# Substitutions in a minibinder against Thioesterase-3

The target is Thioesterase-3 from Oceanospirillaceae, and the binder is an 80-residue minibinder.

Target sequence: MSSQIKVRGFHIDVYQHVNNGRYMEFLEEARWEFMDHTGFAEKIAALGLSMVVVNTNINYRRPAVIHDVLDLGIRVAKIGSKSAVFEQTVTRQKDGATEMVVDATVTFCVMDPVAEKAVPLEGEIRTILEQVAEEAGA

Starting binder: GKLTVEAEKIDGFLDIRVYLDDDFVFSNFDYSSDDLEFYRMNMNVNAFGDITATLELYDKKKGKYIVIYVKNDEVTVEER

In silico complex, binder last:
């Protein structure tokens, strides 16, 4: 699944590159687009549950500049017993080639707010995750 | 040249600033220096709000990498 952001002047620091904190915001926006597209947040909310990010690992490869069009890629890379992983990318087209700007892994759990605990990814929750992973991968 | 590194934890990320002889070189994936080139950076944020980062800059004059490790606000610098 992919979405786009165009780099604007307010993304840019003093030396004309996108700040590292802005990439965190881009990755979060891509996750929101994923959830809107698949209905994931609504499907787990119907079970009284919510998604919580528990780890973010980001590799900064190449800085982006003003007017770059950034392609934000996202997929469900792994569904474990208690957590799942998004693989996310930020790329741009430059001189006819795709360049990697950022790649990241984002680990999340599904939380029961009443029990204040992460729930095992099994049963109906796991079926939902597998469905949304397949739909976004299509 | 004297390398100075400052790090501060802000709102779920690290603000890392690098100076060479008090001249600004790098801040938060934004950089400008004739002598130091950005090579790569990794950042990890966990559920407890602990943030670690590794920043690698290539020193063209020395032909060596400067490796900057940050854990929250603790900084370690080495050359390779």
């Amino acid at each position: 699944m992919s979405s786009q952001i165009k780099v604007r002047g307010f993304h840019i620091d003093v030396y004309q590159h996108v700040n590292n904190g802005r990439y965190m915001e881009f990755l979060e926006e891509a996750r929101w687009e994923f959830m809107d597209h698949t209905g994931f947040a609504e499907k787990i909310a119907a079970l009284g549950l919510s998604m919580v990010v528990v780890n973010t690992n980001i590799n900064y490869r190449r800085p982006a500049v003003i007017h770059d069009v950034l392609d934000l890629g996202i997929r469900v890379a792994k569904i474990g017993s208690k957590s799942a992983v998004f693989e996310q990318t930020v790329t741009r087209q430059k001189d006819g080639a795709t360049e990697m700007v950022v790649d990241a892994t984002v680990t999340f759990c599904v939380m029961d707010p009443v029990a204040e605990k992460a729930v095992p990814l099994e049963g109906e929750i796991r079926t939902i995750l597998e469905q949304v992973a397949e739909e976004a991968g299509a | 040249g004297k390398l100075t590194v400052e790090a501060e934890k802000i709102d779920g990320f690290l603000d890392i600033r690098v100076y060479l002889d008090d001249d600004f070189v790098f801040s938060n994936f934004d950089y400008s220096s004739d002598d130091l080139e950005f090579y790569r950076m990794n950042m990890n944020v966990n559920a407890f709000g602990d943030i670690t980062a590794t920043l690698e800059l290539y020193d063209k004059k020395k032909g060596k990498y400067i490796v900057i490790y940050v854990k929250n606000d603790e900084v370690t610098v080495e050359e390779r």

The site comprises target strand residues V52 through Y60, helix residues N20, G21 and M24, and nearby loop residues including D13, H17, N19 and P63. The binder's fourth strand pairs with the target strand through backbone hydrogen bonds.

All structures and effects here are computational predictions, assessed at the interface rather than measured. Each candidate is built on and compared with the incumbent, the best design so far.

## Y31T and F38L

Binder Y31 grazes target Y15 and H17, while binder F38 brushes target Y60 and R61. The pair is predicted to be deleterious and is dropped. Neither replacement keeps a steady contact, and binder D30 stops resting against target H17. The smaller side chains probably lack the reach.

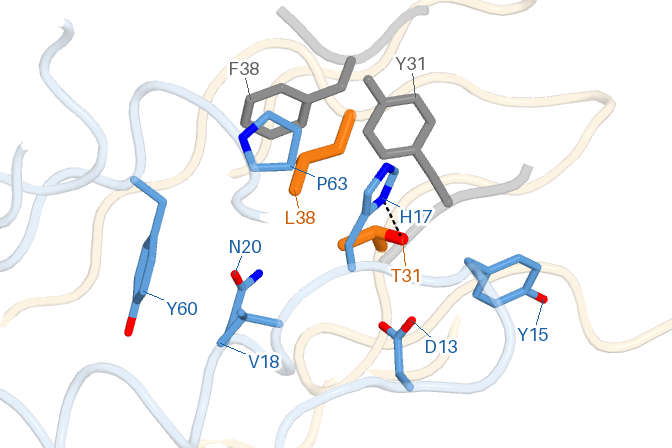
Y31T and F38L near target Y15, H17 and Y60, with old side chains gray, new ones orange and target residues blue. Throughout, dashed lines are the polar contacts of just the one model drawn; the text follows the consensus of the predictions, so the two can differ.

## F13I and F24Y

Binder F13 lies against target G21, and binder F24 against target Y15. The predicted effect is neutral, so the incumbent stays. I13 only skims target N20 and G21, while Y24 keeps its ring contact and adds a hydrogen bond through its backbone. A small loss and gain may cancel.

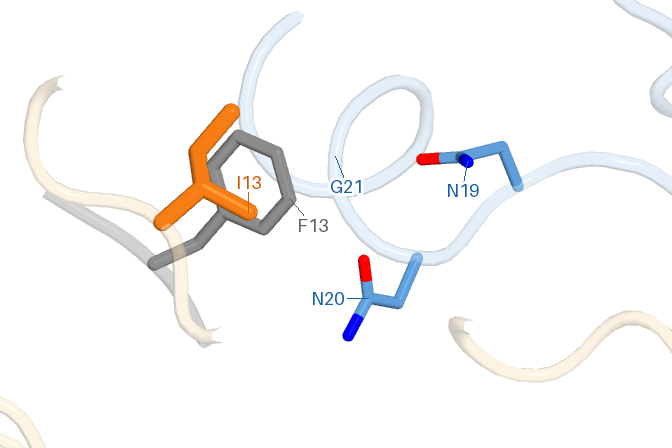
F13I beside target N19, N20 and G21.

## N28D and M41F

Binder N28 lightly touches target V18, N19 and N20. Binder M41 pairs backbones with target Y60 and leans on it. This candidate ties by the score and is not kept. F41 preserves both interactions, while D28 meets target N19 but sits near the like-charged D13, perhaps offsetting any gain.

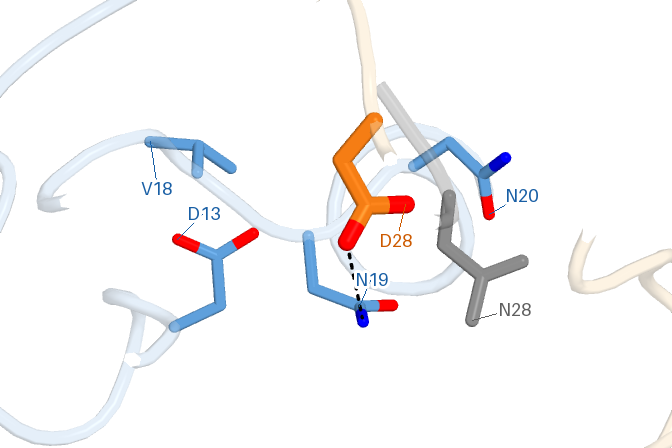
N28D among target D13, V18, N19 and N20.

## S32A and V45R

Binder S32 has no lasting contact, while the backbone of binder V45 bonds to target N55 and T56. Predicted binding is essentially unchanged, and the incumbent remains. A32 meets target Y15, and R45 reaches target M24, keeping the T56 pairing but losing the N55 bond. Extra contact alone is evidently not enough.

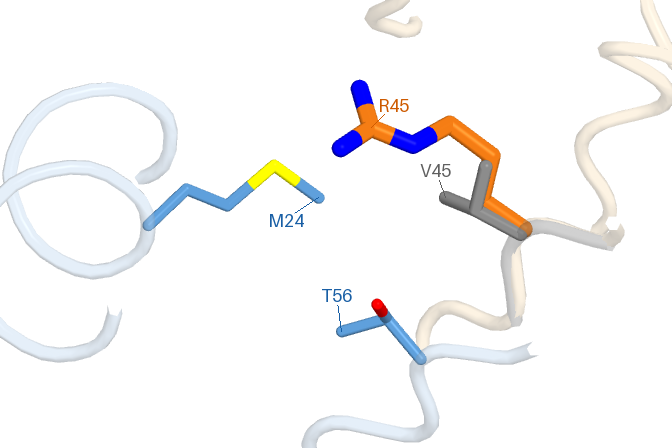
V45R with target M24 and T56.

## Y31F and N44H

Binder Y31 sits loosely by target Y15 and H17, and binder N44 hydrogen-bonds to target N55. The substitutions are predicted to impair binding and are discarded. F31 rests on target P63, while H44 keeps the bond and lies against target N55 and N57. These contacts do not explain the loss.

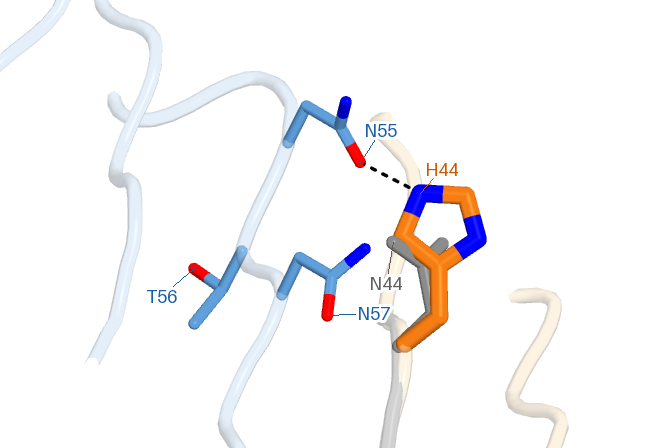
N44H facing target N55, T56 and N57.

## F13L and N28Y

Binder F13 covers target G21, and binder N28 grazes target V18 through N20. The candidate is inferior by the score and is set aside. Y28 contacts target N20, but L13 loses steady contact, and binder D30 no longer rests on target H17. Leucine may cover the exposed glycine less well than a flat ring does.

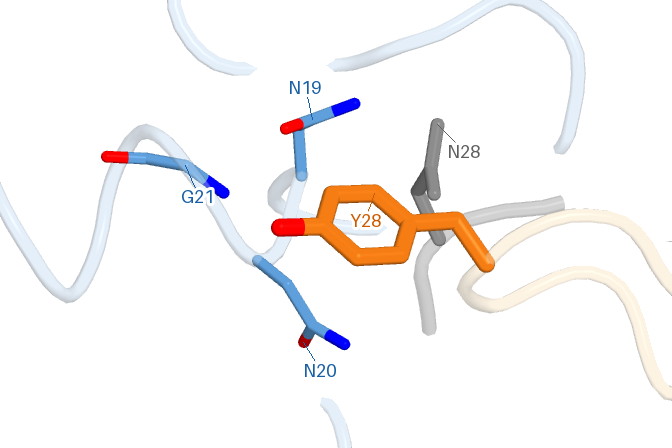
N28Y near target N19, N20 and G21.

## F29D and R40F

Binder F29 nestles among target N20, Y23, Y60, R62 and P63, while binder R40 just reaches target Y60. The pair is predicted to be beneficial and becomes the incumbent.

D29 lies against target Y15 and N19, despite the nearby negative charge of D13, and F40 covers target N59 and R61. Binder D30 lets go of target H17, but binder Y31 now hydrogen-bonds to target N20 and touches P63, and binder F38 settles on target Y60. These rings seem to take over the surface F29 vacates, though neither substitution can be credited alone.

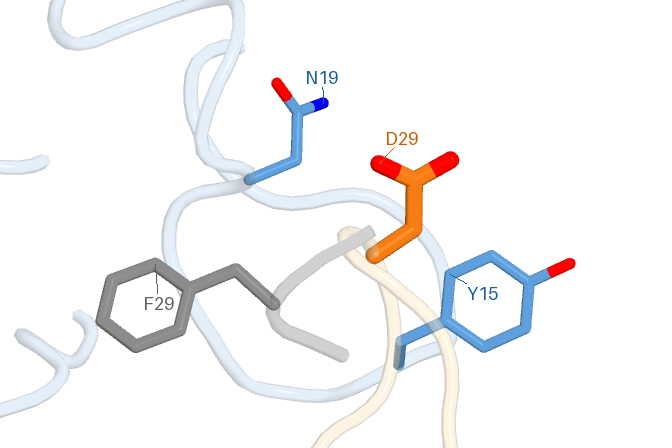
F29D with target Y15 and N19, the old binder overlaid on the new pose.

## F40L and M43Q

Binder F40 covers target N59 and R61, and binder M43 pairs backbones with target I58. This candidate is predicted to bind much more weakly and is rejected. L40 retains only target R61, while Q43 keeps the pairing and touches target Y60. A polar amide may be costly beside these hydrophobic residues, but its effect is not isolated.

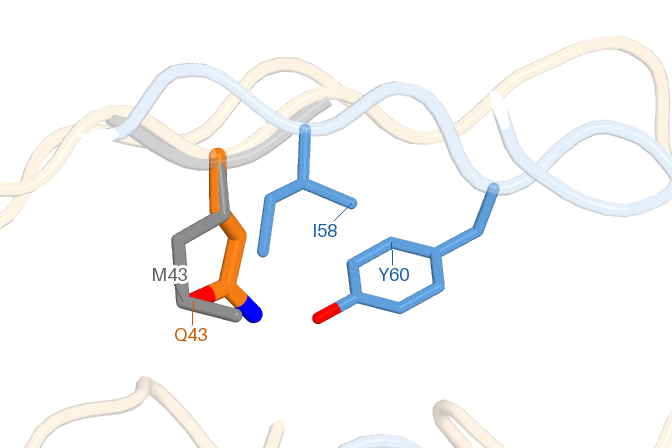
M43Q beside target I58 and Y60.

## F40M and A47Y

Binder F40 again starts on target N59 and R61, while binder A47 touches target V54 and pairs with its backbone. The substitutions are predicted to improve binding, giving a new incumbent.

M40 makes only glancing contacts, but Y47 keeps the pairing and spreads over target V52 and V54. Binder N28 and Y31 also close onto target N20. Covering the hydrophobic valines plausibly contributes.

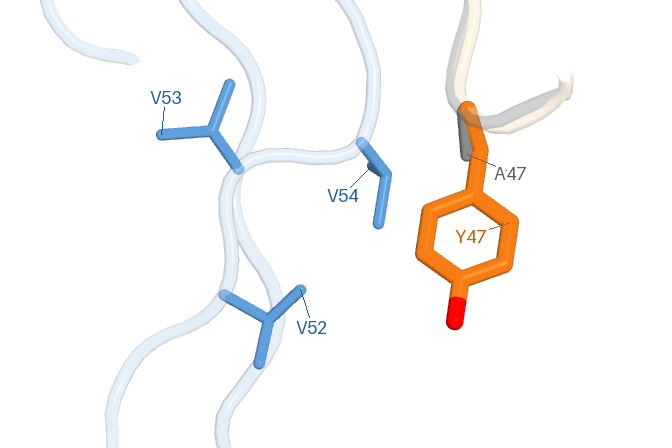
A47Y with target V52, V53 and V54.

## Y31I and F38M

Binder Y31 hydrogen-bonds to target N20 and rests against it and P63, while binder F38 lies on target Y60. The predicted effect is strongly deleterious, so the incumbent stands. I31 has no stable contact, M38 only skims target Y60 and R61, and binder N28 loses its backbone pairing with target N20. Again, removing both rings appears to leave this patch poorly filled.

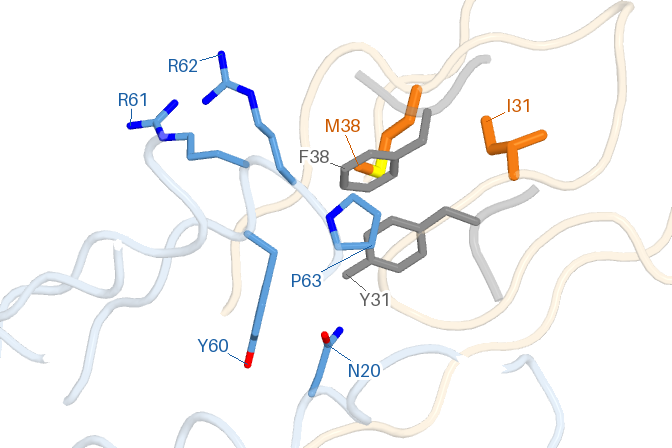
Y31I and F38M near target N20, Y60 and P63.

## F26Q and N28D

Binder F26 brushes target N20, while binder N28 lies against that residue and pairs with its backbone. The candidate is far inferior by the score and is dropped. The pose shifts, neither new residue holds a contact, and binder Y31 loses target N20. Aspartate may be harder to accommodate now that position 28 is engaged and neighbors binder D29, or F26 may support the binder's fold.

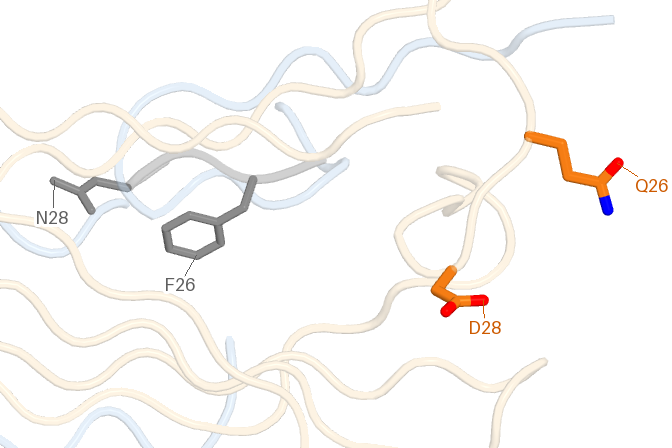
N28D and F26Q, with the old binder overlaid on the new pose and no target residue close enough to draw.

## Y31W and N44Q

Binder Y31 bonds to target N20 and touches P63, and binder N44 bonds to target N55 and N57. The pair is predicted to impair binding severely and is not kept. W31 contacts target N20, Y60, R62 and P63 but forms no hydrogen bond. Q44 touches target N57 but likewise loses its bonds. Well-placed polar groups seem to matter more here than added bulk.

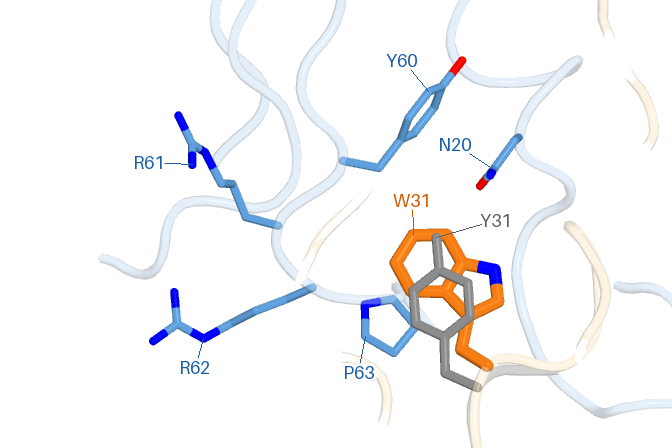
W31 from Y31W among target N20, Y60, R62 and P63.

## G12K and M41W

Binder G12 grazes target M24, and binder M41 pairs with and leans on target Y60. This candidate is predicted to be highly deleterious and is discarded. No reliable binding arrangement emerges, so contacts cannot explain it. Tryptophan could crowd the interface, or the loop could need glycine's flexibility.

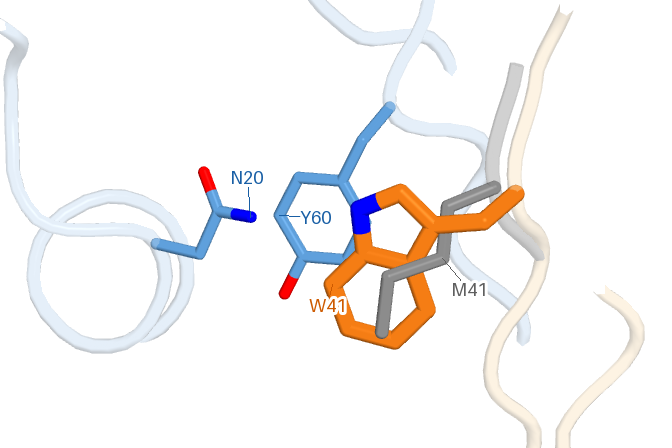
M41W with target N20 and Y60.

## F13Y and M41L

Binder F13 now sits among target N20, G21, M24 and Y60, and binder M41 also contacts Y60. Binding is predicted to be much weaker, and the incumbent holds. L41 keeps the original interactions. Y13 bonds to target N19 but otherwise retains only G21, while binder F38 comes off target Y60. The added hydroxyl may pull the ring out of its niche.

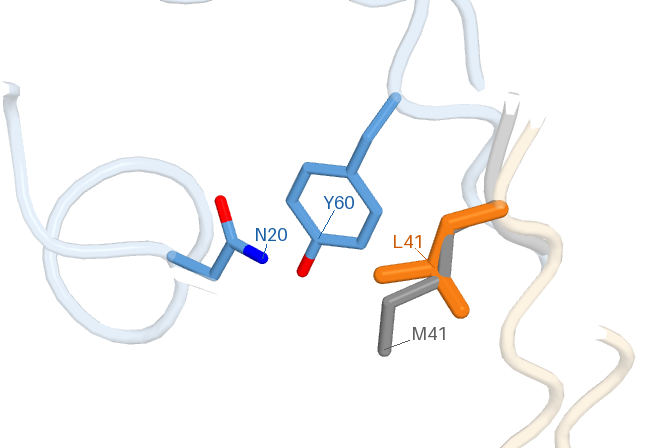
M41L with target N20 and Y60.

## N28D and Y47A

Binder N28 pairs with target N20, and binder Y47 covers target V52 and V54. The result is inferior by the score and is not carried forward. D28 again loses contact, and binder Y31 loosens from target N20. A47 keeps target V54 but gives up V52. Either loss could be responsible.

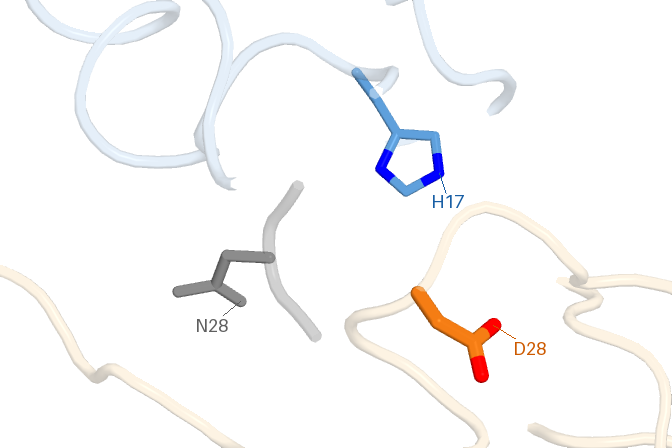
N28D near target H17, the old binder overlaid on the new pose.

## N46D and Y47T

Binder N46 lightly touches target V54 and N55, while binder Y47 lies across target V52 and V54. The candidate is predicted to bind more tightly and becomes the incumbent.

D46 hydrogen-bonds to target N55. T47 keeps the V54 contact and pairing, and its hydroxyl bonds to the backbone of target V53 and V54. Binder F48 takes over target V52, binder V45 bonds to target N55, and binder M41 reaches target N20. The likely gain is more hydrogen bonding with the valines still covered.

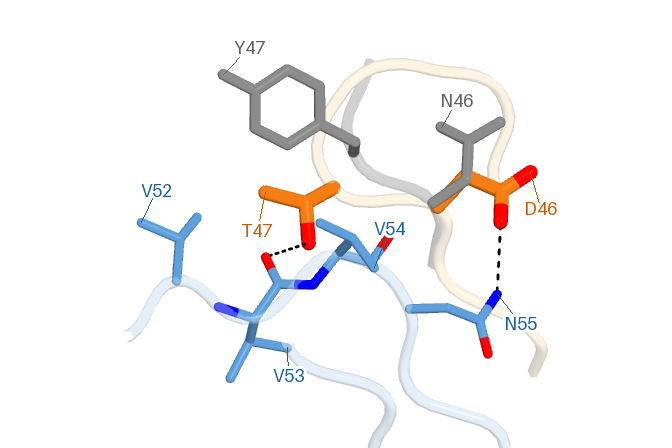
Y47T and N46D along target V52 through N55.

## What the predictions favor

The best design overall carries F29D, R40M, N46D and A47T. It is far superior to the start by the score, with a confidently predicted interface.

Final binder: GKLTVEAEKIDGFLDIRVYLDDDFVFSNDDYSSDDLEFYMMNMNVDTFGDITATLELYDKKKGKYIVIYVKNDEVTVEER

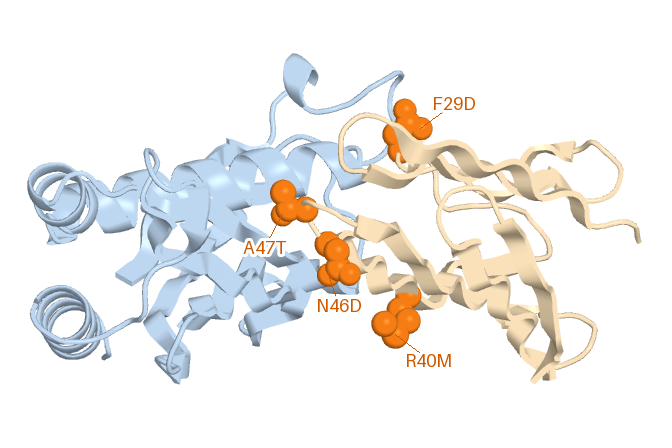
The final complex, with the target pale blue, the binder pale orange and side chains that differ from the start as orange spheres.

The predictions favor an extended strand, with binder positions 41, 43, 45 and 47 pairing with target Y60, I58, T56 and V54. Short polar side chains at binder N42, N44 and D46 suit the target's row of N59, N57 and N55. At the strand's end, binder T47 supplies a hydroxyl for the target backbone while binder F48 covers V52.

Around target N20, Y60 and P63, the models favor binder phenylalanines at 13 and 38, tyrosine at 31, asparagine at 28 and methionines at 41 and 43. Binder D29 is tolerated despite target D13.

Avoid stripping the rings from binder 31 and 38, trading the hydrogen bonds at 31 and 44 for bulk, or placing aspartate at 28 once it engages target N20. Because the substitutions come in pairs, these single-position preferences remain inferences.